Side-chain swaps in an antibody Fv against a FAS1-like dehydratase domain

The binder covers a largely helical surface of its target, a FAS1-like dehydratase domain-containing protein from Bacillaceae, and reaches onto neighbouring loops and strands. All structures and binding changes described here are computed rather than measured.

Target sequence: MTQLLEGRRSEVVDITVTEQMVRDYLEVIGADMEQLHIPVTMPFIFWHKLETPWLHNAGTLVHGEQAFMTHVPLSIGSTYQCHVEVKRARTKGSMQFLEHVLEVKDGDQLMCESISTIIVIGGGSK

Starting Fv: VH: EVQLVESGGGLVQPGGSLRLSCAASGFIFFILDAHWVRQAPGKGLEWVASIVSFLGLTYYADSVKGRFTISADTSKNTAYLQMNSLRAEDTAVYYCARLRKLFGSYYWGQGTLVTVSS VL: DIQMTQSPSSLSASVGDRVTITCRASQSISSYLAWYQQKPGKAPKLLIYSASTLQSGVPSRFSGSRSGTDFTLTISSLQPEDFATYYCQQRYRIPRTFGQGTKVEIK

Numbering runs sequentially along each chain. Binder residues are labelled heavy or light, and all others belong to the target. Each mutant is built from, and compared with, the baseline, the best design so far.

Mutant 1. The swaps are heavy L99I, heavy F103M and light Y32L, whose original residues touch Val28, Met21 and Lys49, and Arg23, respectively. Once they are made, the binder is predicted to grip more loosely than the baseline. Heavy Ile99 keeps Val28, light Leu32 adds Met33, and heavy Met103 moves to Asp24, Tyr25, Val28 and Ile45. Losing two aromatic rings may matter, but the contacts give no clear explanation.

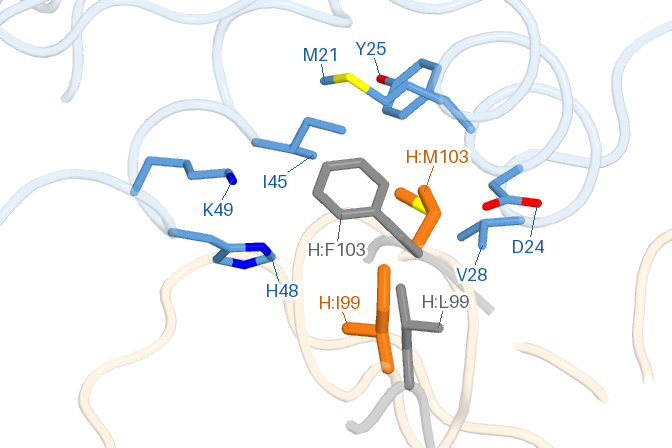
Heavy F103M and L99I near Met21, Val28 and Lys49, with old side chains gray, new ones orange and target residues blue. Only one of the repeated predictions is pictured each time, with dashes for its possible hydrogen bonds; a bond that most other predictions lack is treated as absent in the text.

Mutant 2. Here heavy F103S and light Y49H are examined, replacing rings that lie against Met21 and Lys49, and against Gln20. Predicted binding is essentially unaffected. Heavy Ser103 only grazes Asp24, and light His49 Gln20. Heavy Leu102 picks up Met21, perhaps compensating.

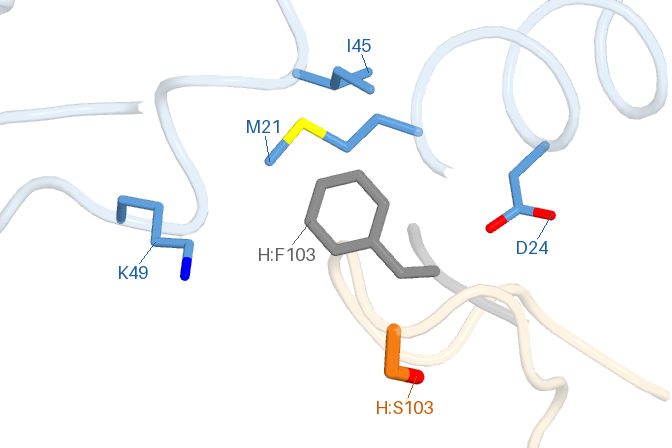
Heavy F103S near Met21, Asp24 and Lys49.

Mutant 3. Heavy R100K alters a residue with no lasting contact, and light I94Y one that brushes Gly30. Modelled binding improves, and both swaps enter the baseline. Heavy Lys100 still lacks a partner, but light Tyr94 lies on Gly30 and hydrogen-bonds to the Val28 backbone. A ring with a polar tip plausibly suits this exposed main chain, although neither swap is tested alone.

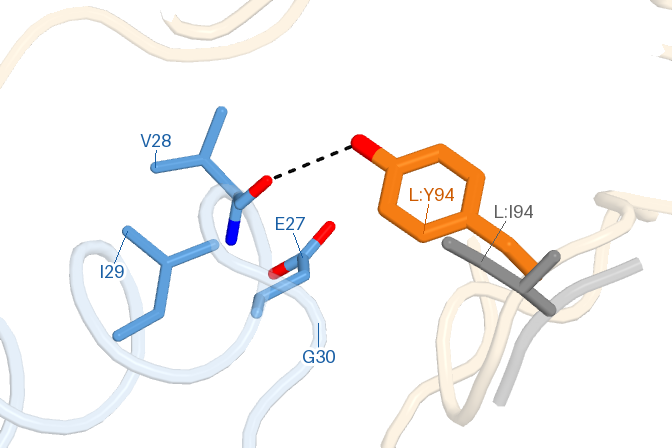
Light I94Y near Val28 and Gly30.

Mutant 4. Heavy K100R and light Y94I undo those swaps, while heavy F103Y alters a ring resting on Met21. This mutant's computed binding trails the baseline's. Light Ile94 keeps Gly30 but cannot bond to Val28, heavy Arg100 remains unengaged, and heavy Tyr103 only skims Asp24 and Lys49. The lost hydrogen bond is one likely cause.

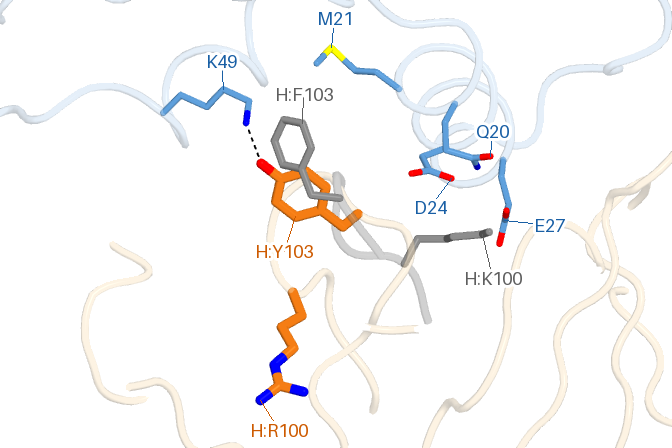
Heavy F103Y and K100R near Met21, Asp24 and Lys49.

Mutant 5. Heavy L55K replaces a leucine against Ile29 and Thr41, and light R96H an arginine bonded to the Glu27 backbone. With these swaps, the binder is expected to hold far more loosely. No reliable binding arrangement emerges, so new contacts cannot be read. Placing charge on a largely nonpolar patch and shortening a hydrogen-bond donor could each be costly.

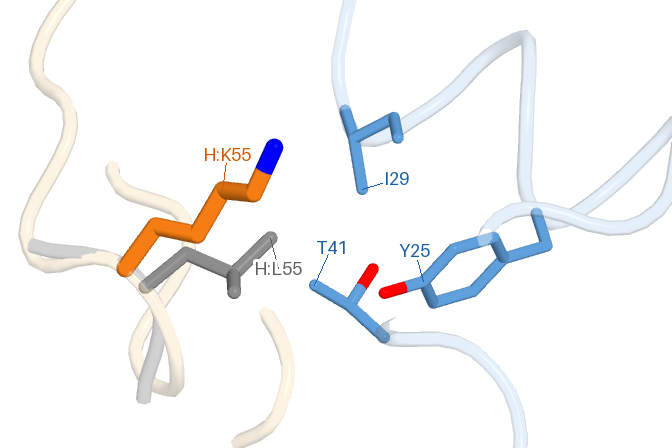
Heavy L55K, laid onto the earlier pose, near Ile29 and Thr41.

Mutant 6. Next come heavy D33V, heavy L102F and light Y92W. Heavy Asp33 touches Val28, heavy Leu102 touches Met21 and Ile45, and light Tyr92 touches Met33 and bonds to Glu34. Predicted binding is enhanced, and all three are carried forward. Heavy Val33 meets Val28, heavy Phe102 spans Tyr25, Val28 and Ile45, and light Trp92 covers Met33 and Glu34. Removing a charge beside Val28 and enlarging nonpolar surfaces may both help.

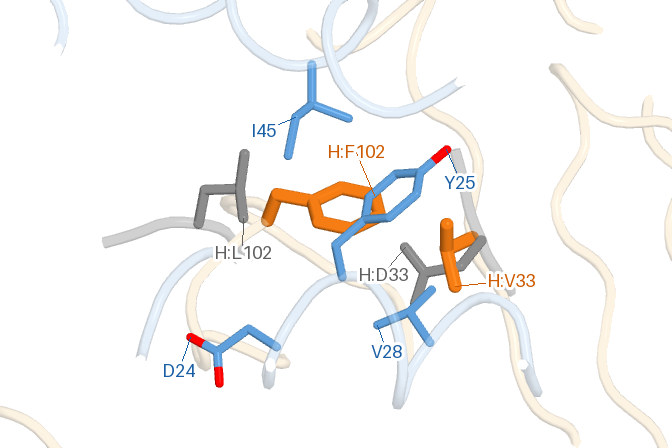
Heavy L102F and D33V near Tyr25, Val28 and Ile45, with the old binder laid onto the new pose.

Mutant 7. Heavy L99V shortens a residue grazing Val28, and heavy F103D removes a ring contacting Met21, Ile45 and His48. Modelled binding holds steady, so the baseline stays. Heavy Val99 sits against Val28, while heavy Asp103 scarcely reaches Asp24. As in mutant 2, the ring at heavy 103 appears dispensable.

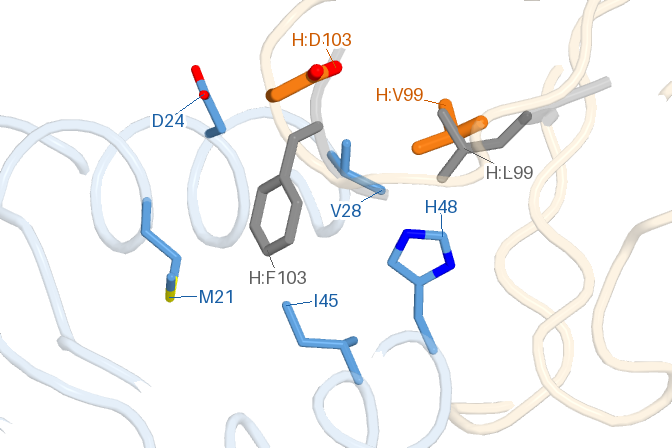
Heavy F103D and L99V near Met21, Asp24 and Val28.

Mutant 8. Heavy F27L changes a residue without a steady partner, and heavy F30M one that rests on Phe44 and Trp47. Computed binding resembles the baseline's, and neither swap is kept. Heavy Leu27 stays unengaged, while heavy Met30 retains both partners and adds His63 and Ile118. A long nonpolar chain can apparently stand in for the ring.

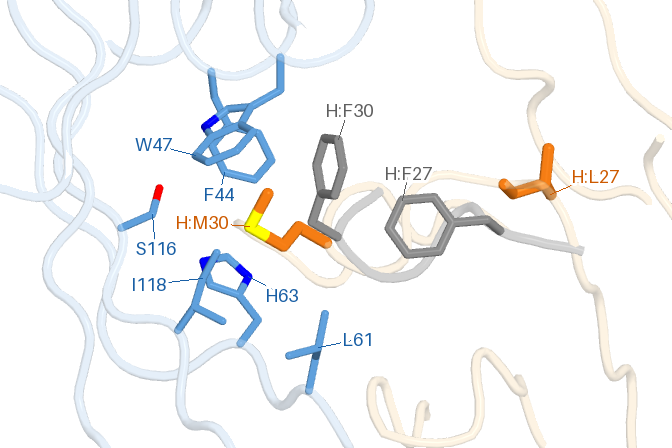
Heavy F30M and F27L near Phe44, Trp47, His63 and Ile118.

Mutant 9. Light Y32F removes a hydroxyl bonded to Arg23, and light R96E replaces the donor to the Glu27 backbone. The predicted grip becomes far looser. Light Phe32 still covers Arg23, Glu27 and Met33, but light Glu96 puts negative charge beside Glu27. Repulsion and the lost backbone bond are the likelier culprits, since mutant 8 also loses the Arg23 bond without evident cost.

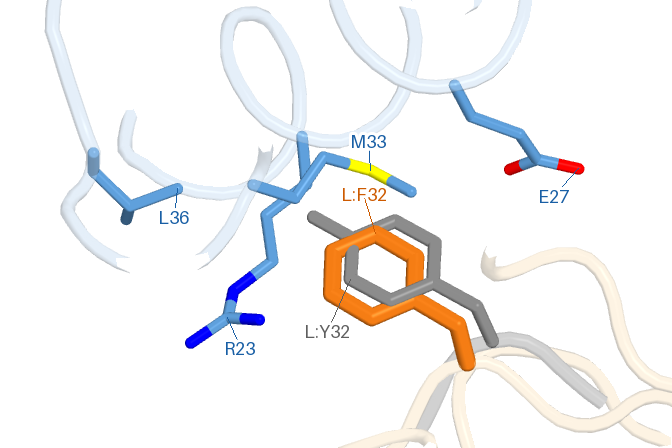
Light Y32F near Arg23, Glu27 and Met33.

Mutant 10. Here heavy L55P, F102H and F103G are examined. The original side chains together cover Met21, Tyr25, Val28, Ile29, Thr41, Ile45 and His48. Modelled binding is diminished. Heavy Pro55 only brushes Tyr25 and Ile29, heavy His102 grazes His48, and heavy Gly103 has no lasting contact. Less nonpolar surface is probably buried.

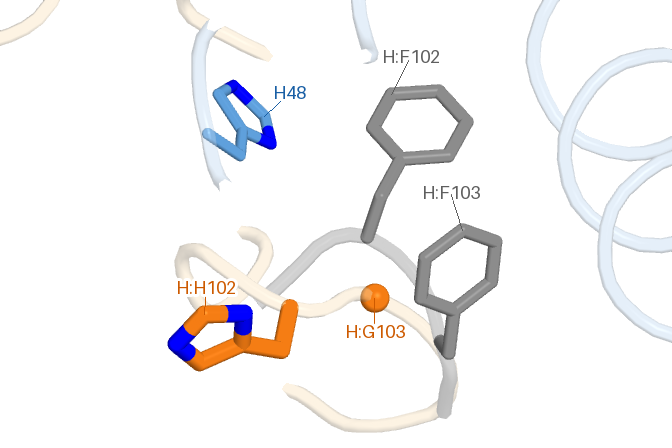
Heavy F102H and F103G near His48, with the old binder laid onto the new pose.

Mutant 11. Heavy L99V returns with light S30L, at positions that just reach Val28 and Arg23, respectively. Predicted binding stays level, and the baseline is retained. Heavy Val99 has no steady partner, and light Leu30 merely brushes Met33. Both positions seem peripheral.

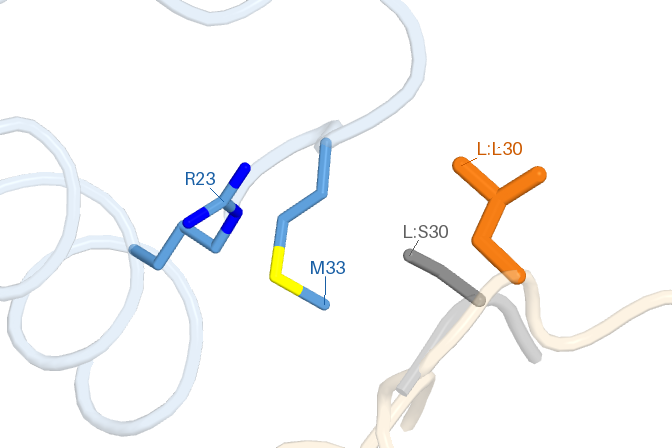
Light S30L near Arg23 and Met33.

Mutant 12. The swaps are heavy F29Y, heavy V52E and light Y94K. Heavy Phe29 touches Leu61 and Ile118, heavy Val52 touches Val28 and Ile29, and light Tyr94 bonds to Val28. Computed binding falls far behind the baseline's. The binder shifts, leaving heavy Tyr29 grazing His63 and heavy Glu52 grazing Ile29. Light Lys94 bonds to Gly30 and forms a salt bridge with Asp32, which seemingly cannot offset bringing a carboxylate to the nonpolar patch.

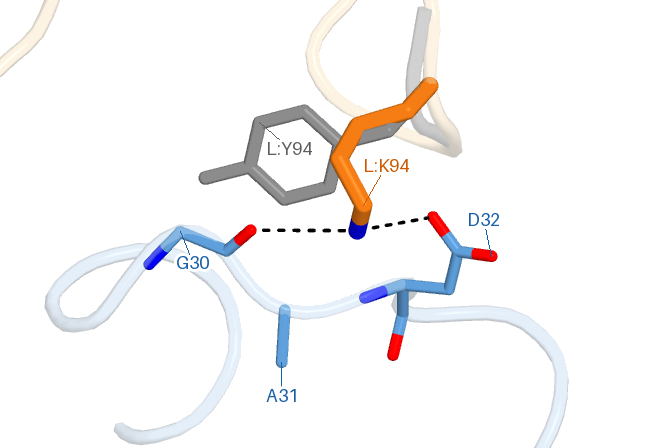
Light Y94K near Gly30 and Asp32, with the old binder laid onto the new pose.

Mutant 13. Heavy F29S removes the ring on Leu61 and Ile118, and heavy K101T replaces a lysine with no stable contact. The binder is now predicted to grip more tightly, and both swaps join the baseline. Heavy Ser29 only skims Leu61, while heavy Thr101 meets His48. The backbones of heavy Phe30 and heavy Phe102 gain hydrogen bonds to His63 and His48, respectively. Smaller side chains may let both loops settle closer.

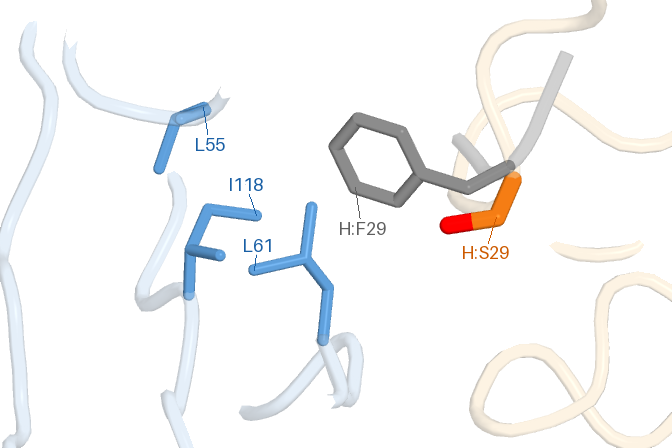
Heavy F29S near Leu55, Leu61 and Ile118.

Mutant 14. Heavy T101K and F102L restore earlier residues. Both baseline residues touch His48, and the ring also covers Tyr25, Val28 and Ile45. Modelled binding is diminished. Heavy Lys101 still reaches His48, but heavy Leu102 makes no steady contact, and the backbone bonds gained in mutant 13 disappear. The ring may help seat this loop.

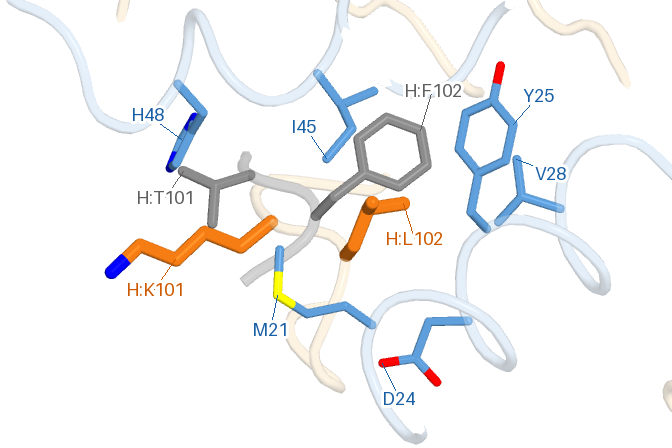
Heavy F102L and T101K near Tyr25, Val28, Ile45 and His48.

Mutant 15. The swaps are heavy F30E, L57V and F103I. Heavy Phe30 nestles among Phe44, Trp47, Leu55, His63 and Ile118, heavy Leu57 touches Ile29, and heavy Phe103 spans Met21, Ile45, Phe46, His48 and Lys49. Predicted binding deteriorates sharply. Heavy Glu30 keeps only Trp47, heavy Val57 loses its contact, and heavy Ile103 grazes Asp24. Charge in a hydrophobic pocket is the likeliest problem.

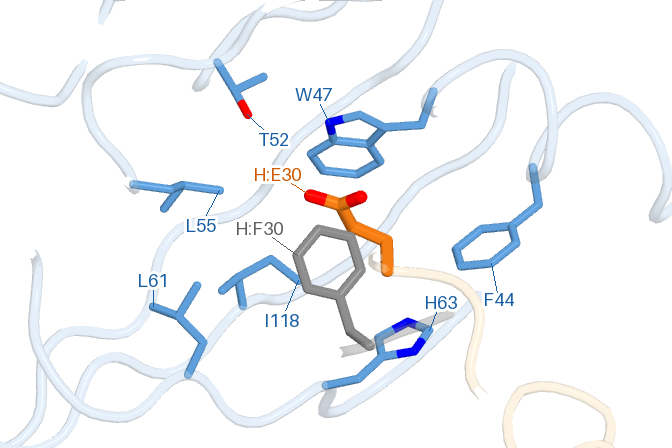
Heavy F30E near Phe44, Trp47, His63 and Ile118.

Mutant 16. Heavy F30R changes the same pocket residue, and heavy T101N a threonine against His48. Computed binding lags far behind the baseline's. Heavy Arg30 touches Trp47 and bonds to its backbone but abandons the rest of the pocket, while heavy Asn101 scarcely reaches His48. Together with mutants 8 and 15, this suggests a site that prefers nonpolar bulk to either charge.

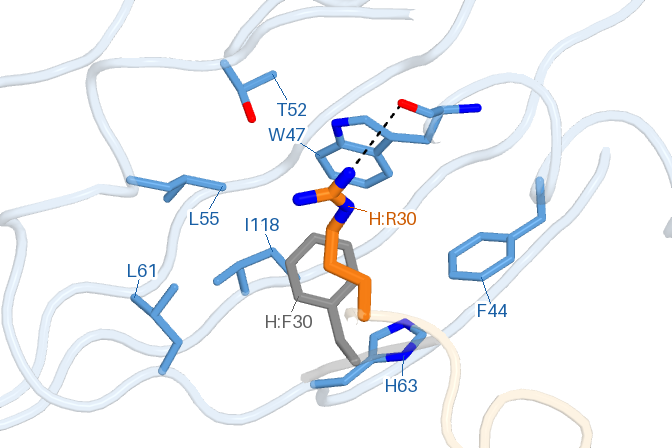
Heavy F30R near Phe44, Trp47, His63 and Ile118.

The best design is mutant 13, carrying heavy F29S, D33V, R100K, K101T and L102F with light Y92W and I94Y. It is predicted to bind far better than the starting Fv, with a confidently modelled interface.

Final Fv: VH: EVQLVESGGGLVQPGGSLRLSCAASGFISFILVAHWVRQAPGKGLEWVASIVSFLGLTYYADSVKGRFTISADTSKNTAYLQMNSLRAEDTAVYYCARLKTFFGSYYWGQGTLVTVSS VL: DIQMTQSPSSLSASVGDRVTITCRASQSISSYLAWYQQKPGKAPKLLIYSASTLQSGVPSRFSGSRSGTDFTLTISSLQPEDFATYYCQQRWRYPRTFGQGTKVEIK

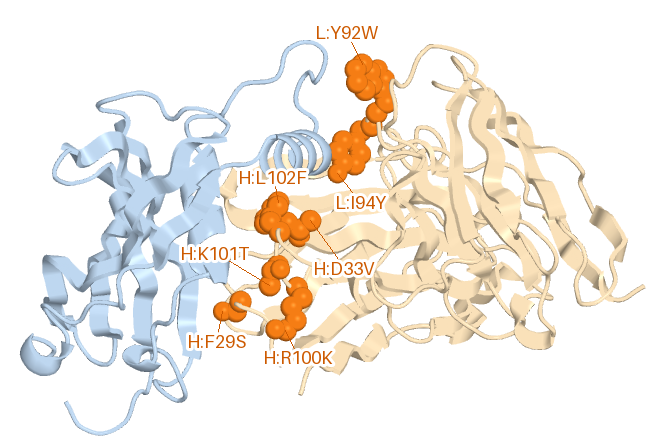
The final complex, with the target pale blue, the binder pale orange and side chains that differ from the start as orange spheres.

The predictions favor a nonpolar core with polar contacts at its edge, although swaps made in groups leave individual contributions uncertain. Heavy 30 calls for a large hydrophobic residue against Phe44 and Trp47. Heavy 33, 52 and 55 suit aliphatic side chains around Val28 and Ile29, and heavy 102 suits phenylalanine across Tyr25, Val28 and Ile45. Small residues at heavy 29 and 101 accompany backbone bonds to His63 and His48. On the light chain, the favored arrangement has arginines at 91 and 96 facing Glu27, tryptophan at 92 over Met33, and tyrosine at 94 bonded to the Val28 backbone. Heavy 99 and 103 appear more forgiving. The main things to avoid are charge at heavy 30, 52 or 55 and an acidic residue beside Glu27.